The target is ribonuclease H from Aspergillaceae.

Target sequence: MPYKMEIFTDGGCRNNGQPGATGAAAAVFQFLNRTQTLTRYLSEAESPTSQRAELTGIIIALEEALRKYNRLYFYPYLQVTIYSDSQYAVRCMTVWRATWVQNGWRNSNGDPVANTDLLWEALQLQEEIEKNGVVHYAWIPRTQNTMADAAVNQRLDQRY

Starting binder: DKREELEDIRDNVDLYLLMKGQSEDSQDFLNALQEVADNYDEDDADPKVVIINKLKELGLDKYIPVVEAAASKEQAEIVRESQ

Predicted starting complex, target first:
Amino acid sequence: MPYKMEIFTDGGCRNNGQPGATGAAAAVFQFLNRTQTLTRYLSEAESPTSQRAELTGIIIALEEALRKYNRLYFYPYLQVTIYSDSQYAVRCMTVWRATWVQNGWRNSNGDPVANTDLLWEALQLQEEIEKNGVVHYAWIPRTQNTMADAAVNQRLDQRY
Amino acid sequence: DKREELEDIRDNVDLYLLMKGQSEDSQDFLNALQEVADNYDEDDADPKVVIINKLKELGLDKYIPVVEAAASKEQAEIVRESQ
Repeated sequence: MPYKMEIFTDGGCRNNGQPGATGAAAAVFQFLNRTQTLTRYLSEAESPTSQRAELTGIIIALEEALRKYNRLYFYPYLQVTIYSDSQYAVRCMTVWRATWVQNGWRNSNGDPVANTDLLWEALQLQEEIEKNGVVHYAWIPRTQNTMADAAVNQRLDQRY
Repeated sequence: DKREELEDIRDNVDLYLLMKGQSEDSQDFLNALQEVADNYDEDDADPKVVIINKLKELGLDKYIPVVEAAASKEQAEIVRESQ
């Protein structure tokens, strides 16, 4: 009997690509009768981008999924589904093992793939979950990701 | 932190109800937990204590052992080692 976690993620960046950019990421755990929202602020010192914020949302989801799973009083098979409105983030997480592991982490131009630090972190977390579970990634339109989007904007307004 | 402990207890209650199946007053139990969560202040007593007191108030005492098990990391460790 699988234990299911459905998690909506988002990330955003203000002044993206400019000095002073700041970001935030969110993961919203949707249970039958409740939600739990986690956010993380990405300060100017971290040089955030929208892509890095989106990946950070996925990392929050994976970290918290693993933390919750390790706190259960027994370990059912775990099904994690992560929803994102970022085509970039979903493609990174669904194709990178088949492509980048085989080609030494190079994009189609032969250059190193961007954001490998975050991608490695997400890989390690996913591999840990997949010792007794599975992680799926699903793209959704922004109109179906409103709670995560609101959490990102609220965290950006908080500025820490 | 205390809010995290509250959510951990709620996660384990959800797991318990998944495994046991629904009962006539399972929704009353879940509603009690939601009420505690909605009103929980970090300055309050530990989440386990607040939840147990709420259950006694509502006549849901039969769920107290479930909350105590849900709050205990020792049972999770024992189950994991026995697999």

All structures and outcomes here are computational predictions, and real binding may differ.

The first variant carries L33F in binder helix 2, where the leucine has no steady contact with the target. Computed binding goes down. The phenylalanine makes no lasting contact either, so the interface does not explain the loss. The starting binder remains the parent.

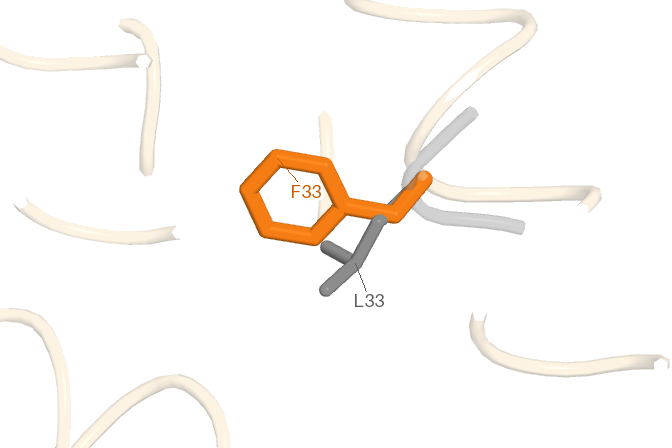
L33F, with the old side chain gray and the new one orange; target residues, blue in close-ups, are too distant to appear here. In every panel, a dashed line is a polar contact in that particular model; the discussion ignores those that don't recur across predictions.

R10L and N12R in helix 1 are combined with L33F. Binder R10 lies against the target's like-charged R34, while N12 packs against target L72 and Y73 and hydrogen-bonds to the backbone there. This variant outperforms the parent in silico and replaces it. L10 still touches R34, and its backbone bonds to target N33 and R34. R12 retains most of the asparagine's contacts, F33 meets target N33, and binder D14 trades its R34 salt bridge for target Y3, F31 and L32. Relief of charge repulsion may help, though no single mutation can be credited.

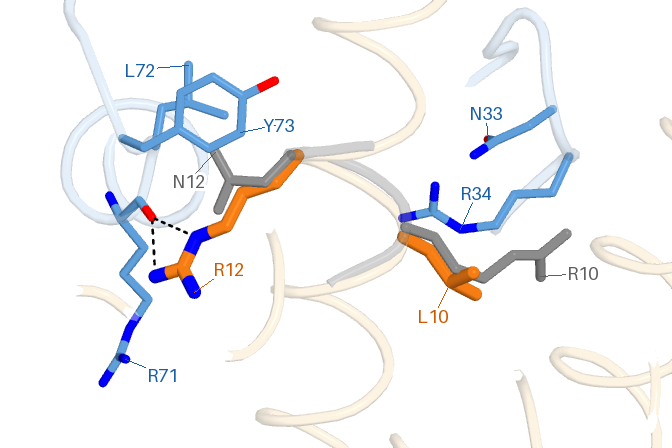
N12R and R10L with target N33, R34, R71, L72 and Y73.

D8E, L17F and R80Q alter an aspartate salt-bridged to target R67 and R71, a leucine touching target L32, and a helix 5 arginine against target F74. Computed binding drops sharply. The binder cannot be placed reliably, leaving the responsible mutation unknown.

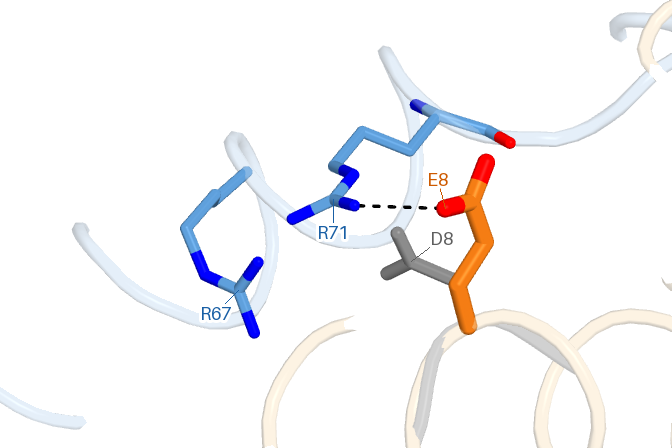
D8E with target R67 and R71.

L15V shortens a helix 1 residue nestled among target Y3, L72, F74 and P76. The variant underperforms in silico. Valine loses P76 while keeping the others, suggesting that it fills this hydrophobic patch less completely.

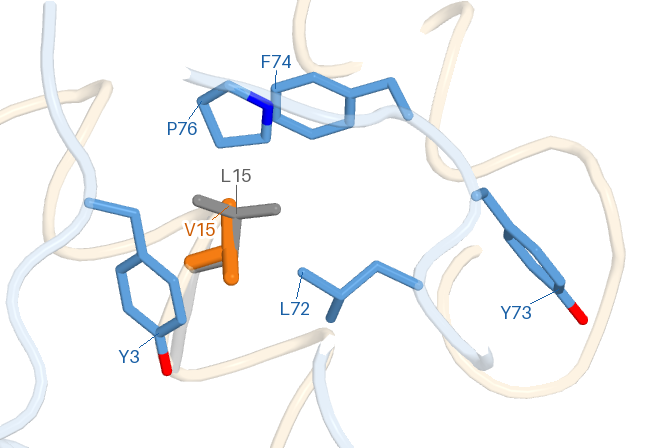
L15V with target Y3, L72, Y73, F74 and P76.

L10I, R12L and D14W all fall in helix 1. In the parent, L10 rests on target R34, R12 bonds to the target's R71 backbone, and D14 bonds to target Y3 and the L32–N33 backbone. Computed binding goes down steeply, and no dependable complex emerges. Plausibly, leucine cannot replace arginine's side-chain hydrogen bond, and tryptophan is too bulky for the aspartate's site.

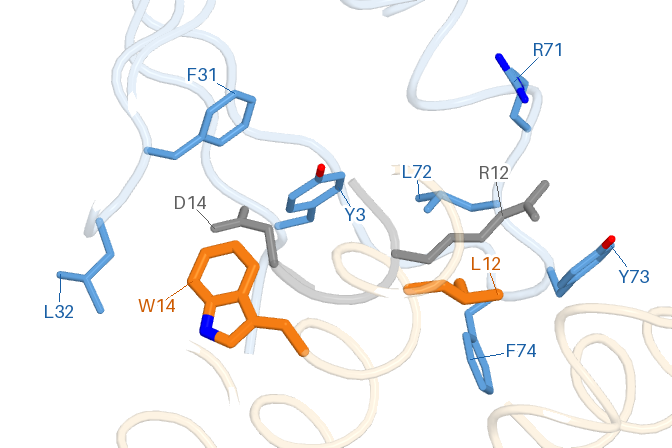
R12L and D14W with target Y3, F31, L32 and R71–F74.

L10R, V13Q and L17R put polar side chains where the parent touches target R34, grazes N33 and meets L32, respectively. In silico, the variant underperforms badly, with no clear binding mode. Added positive charge near target R34 and lost hydrophobic contact are both possible causes.

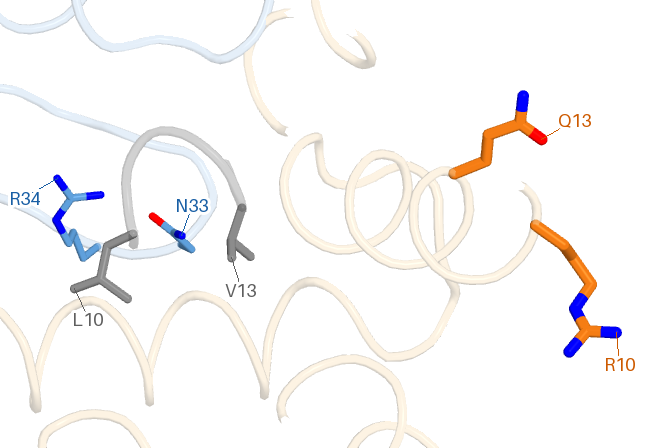
L10R and V13Q, overlaid on the parent's pose, with target N33 and R34.

R12S trims the arginine that lies along target L72 and Y73 and bonds to the R71 backbone. The result is a large fall in computed binding, and the binder's placement becomes uncertain. Serine is probably too short for the contacts that both arginine and asparagine can make here.

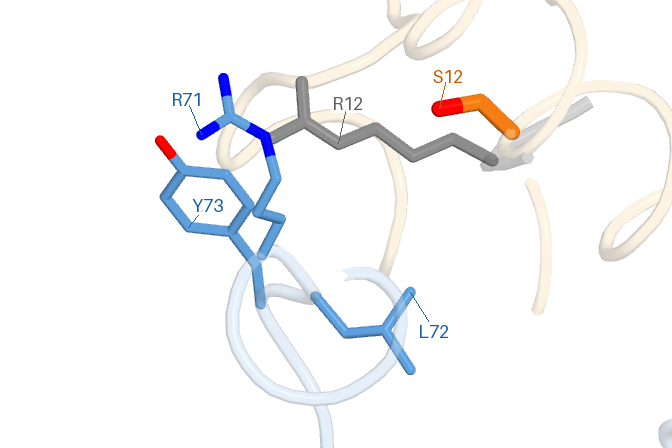
R12S with target R71, L72 and Y73.

F29L changes a helix 2 residue with no consistent target contact. Computed binding goes up, and the mutation is carried forward. L29 only brushes target N33, but neighbouring binder L30 now meets target R34. The smaller side chain may let helix 2 settle against that loop.

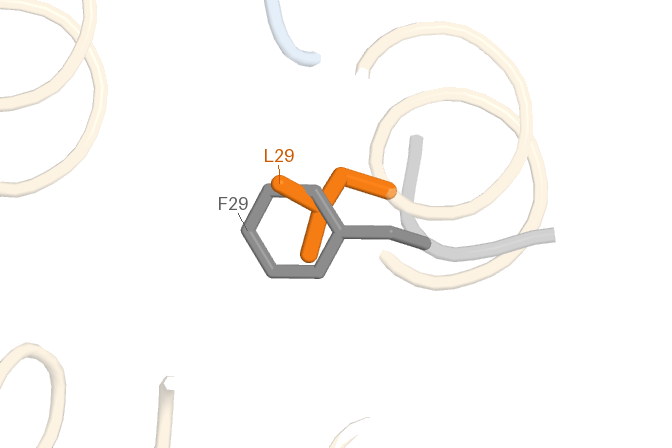
F29L, with no target residue near enough to draw.

M19L replaces a helix 1 methionine that touches target M1 and F74. Computed binding is essentially unchanged, so the parent keeps M19. Leucine reaches the same residues, suggesting that either hydrophobic side chain serves.

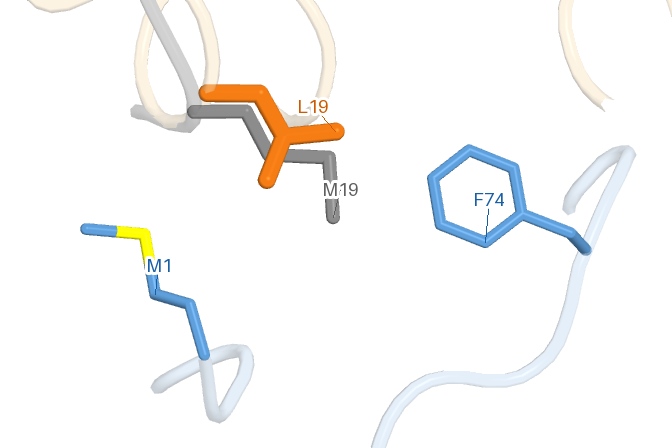
M19L with target M1 and F74.

V79F enlarges a helix 5 residue that has no stable target contact in the parent. The variant outperforms by a wide margin in silico and becomes the new parent. F79 also lacks a steady target partner, but binder Y16, L18 and K73 gain contacts with target F74, M1 and Y73, respectively. Meanwhile, D14 leaves target N33 and L15 leaves target F74. The benefit appears indirect, perhaps through repacking of the binder's helices.

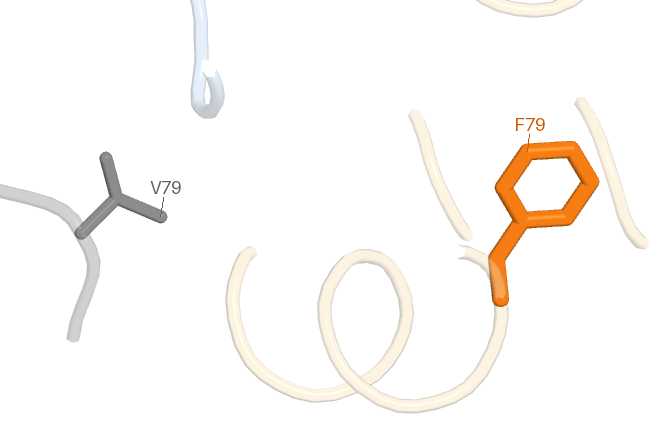
V79F, with the old binder overlaid on the new pose and no target residue within drawing range.

L10V, L18K and A70P come together. L10 contacts target N33 and R34, L18 sits against target M1, Y3 and L32, and A70 in helix 4 skims target Y73. Computed binding falls a long way, leaving no trustworthy pose. A charge in a hydrophobic patch or a proline in a helix could each be responsible.

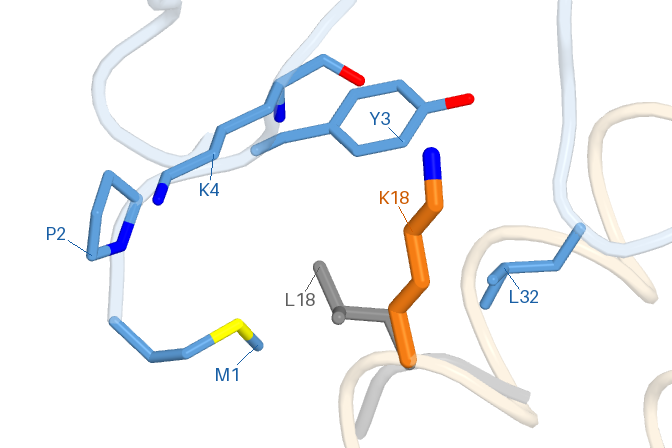
L18K, overlaid on the parent's pose, with target M1–K4 and L32.

Y16T, L18R and S72E change the tyrosine on target F74, the leucine on target M1, Y3 and L32, and a loop serine lightly touching target Y73. This combination underperforms heavily in silico. T16 hydrogen-bonds to Y73 but loses F74, R18 bonds to the target's K4 backbone but loses M1, and E72 finds no steady partner. The new hydrogen bonds seem a poor exchange for hydrophobic packing.

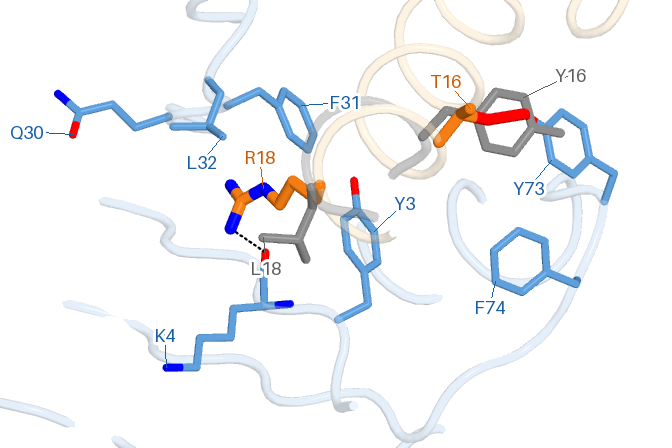
L18R and Y16T with nearby target residues, including Y3, K4, L32, Y73 and F74.

L15F puts a ring in place of the leucine now touching target Y3 and P76. Computed binding goes down. F15 adds target L72, but binder D14 loses its packing against Y3, and L18 loses target M1. Since valine also fares worse, leucine's size and shape probably suit this site.

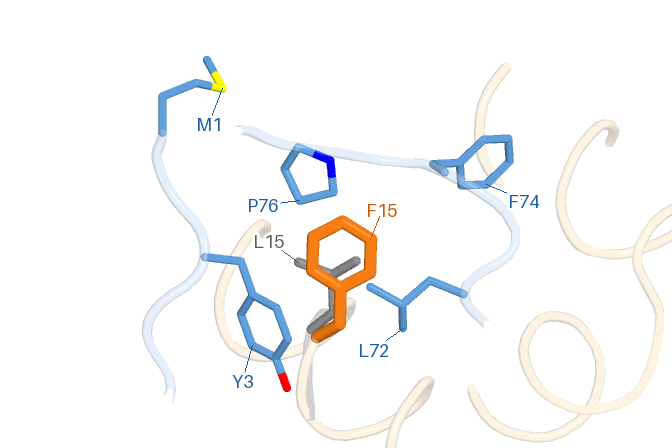
L15F with target M1, Y3, L72, F74 and P76.

L10R, R12N and F33L restore starting residues where L10 and F33 meet the target's N33–R34 loop and R12 engages target R71–Y73. Computed binding drops far below the parent's, and no reliable complex is predicted. Renewed repulsion from target R34 may contribute, although the reversions are not separated.

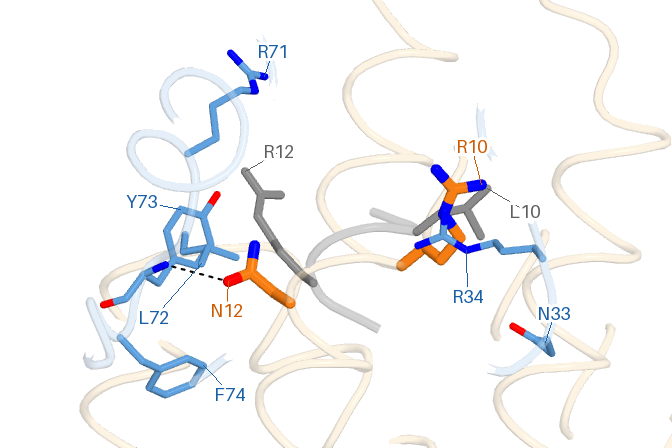
R12N and L10R with target N33, R34 and R71–F74.

E77I replaces a helix 5 glutamate in glancing contact with target F74. The variant underperforms the parent in silico. I77 makes no lasting target contact. Binder L15 regains target F74, but Y16 loses it, while target Y73 loses its hydrogen bond with R12 and its contact with binder K73. This suggests an unfavorable shift of the surrounding interface.

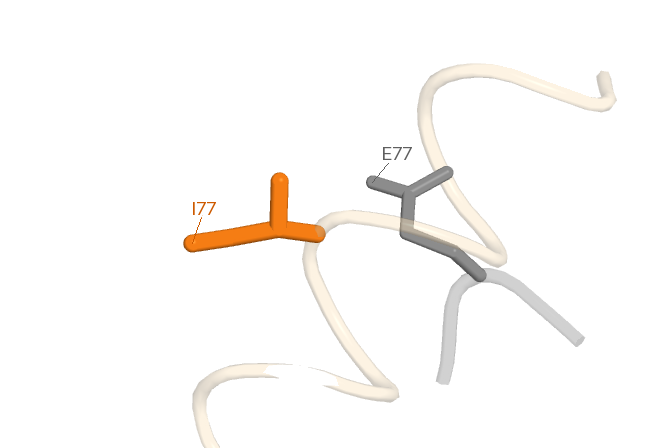
E77I, with the old binder overlaid on the new pose and no target residue close enough to show.

The best design carries R10L, N12R, F29L, L33F and V79F. It far outperforms the starting binder in silico, and its interface is predicted with confidence.

Best design: DKREELEDILDRVDLYLLMKGQSEDSQDLLNAFQEVADNYDEDDADPKVVIINKLKELGLDKYIPVVEAAASKEQAEIFRESQ

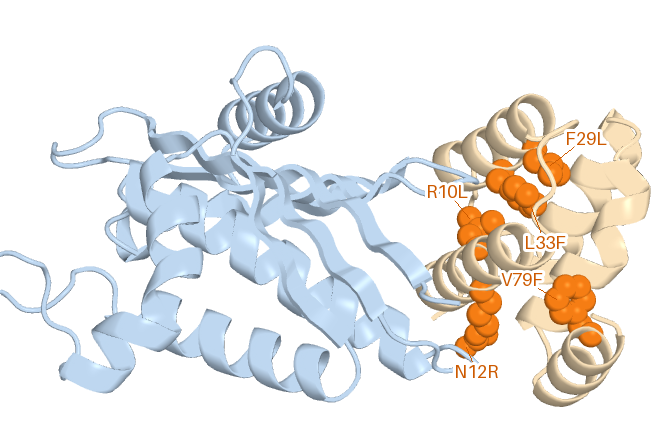
The whole final complex, with the target pale blue, the binder pale orange and the mutated side chains as orange spheres.

The predictions favor a binder whose helix 1 carries the interface. Acidic E7, D8 and D11 pair with the target's basic R34, R67, K68 and R71, while D14 hydrogen-bonds to target Y3 and the L32 backbone. Position 12 favors a polar side chain long enough to engage target R71–Y73. Uncharged leucine appears preferable at 10, though it is never tested alone.

Against target M1, Y3, L32, F74 and P76, the favored side chains are hydrophobic: leucine at 15 and 18, tyrosine at 16, and methionine or leucine at 19. Helices 2 and 5 add flanking contacts, with L29 and F79 apparently helping indirectly. The predictions disfavor valine or phenylalanine at 15, serine at 12 and isoleucine at 77, and, on the evidence of combined mutations only, positive charge at 10 or 18.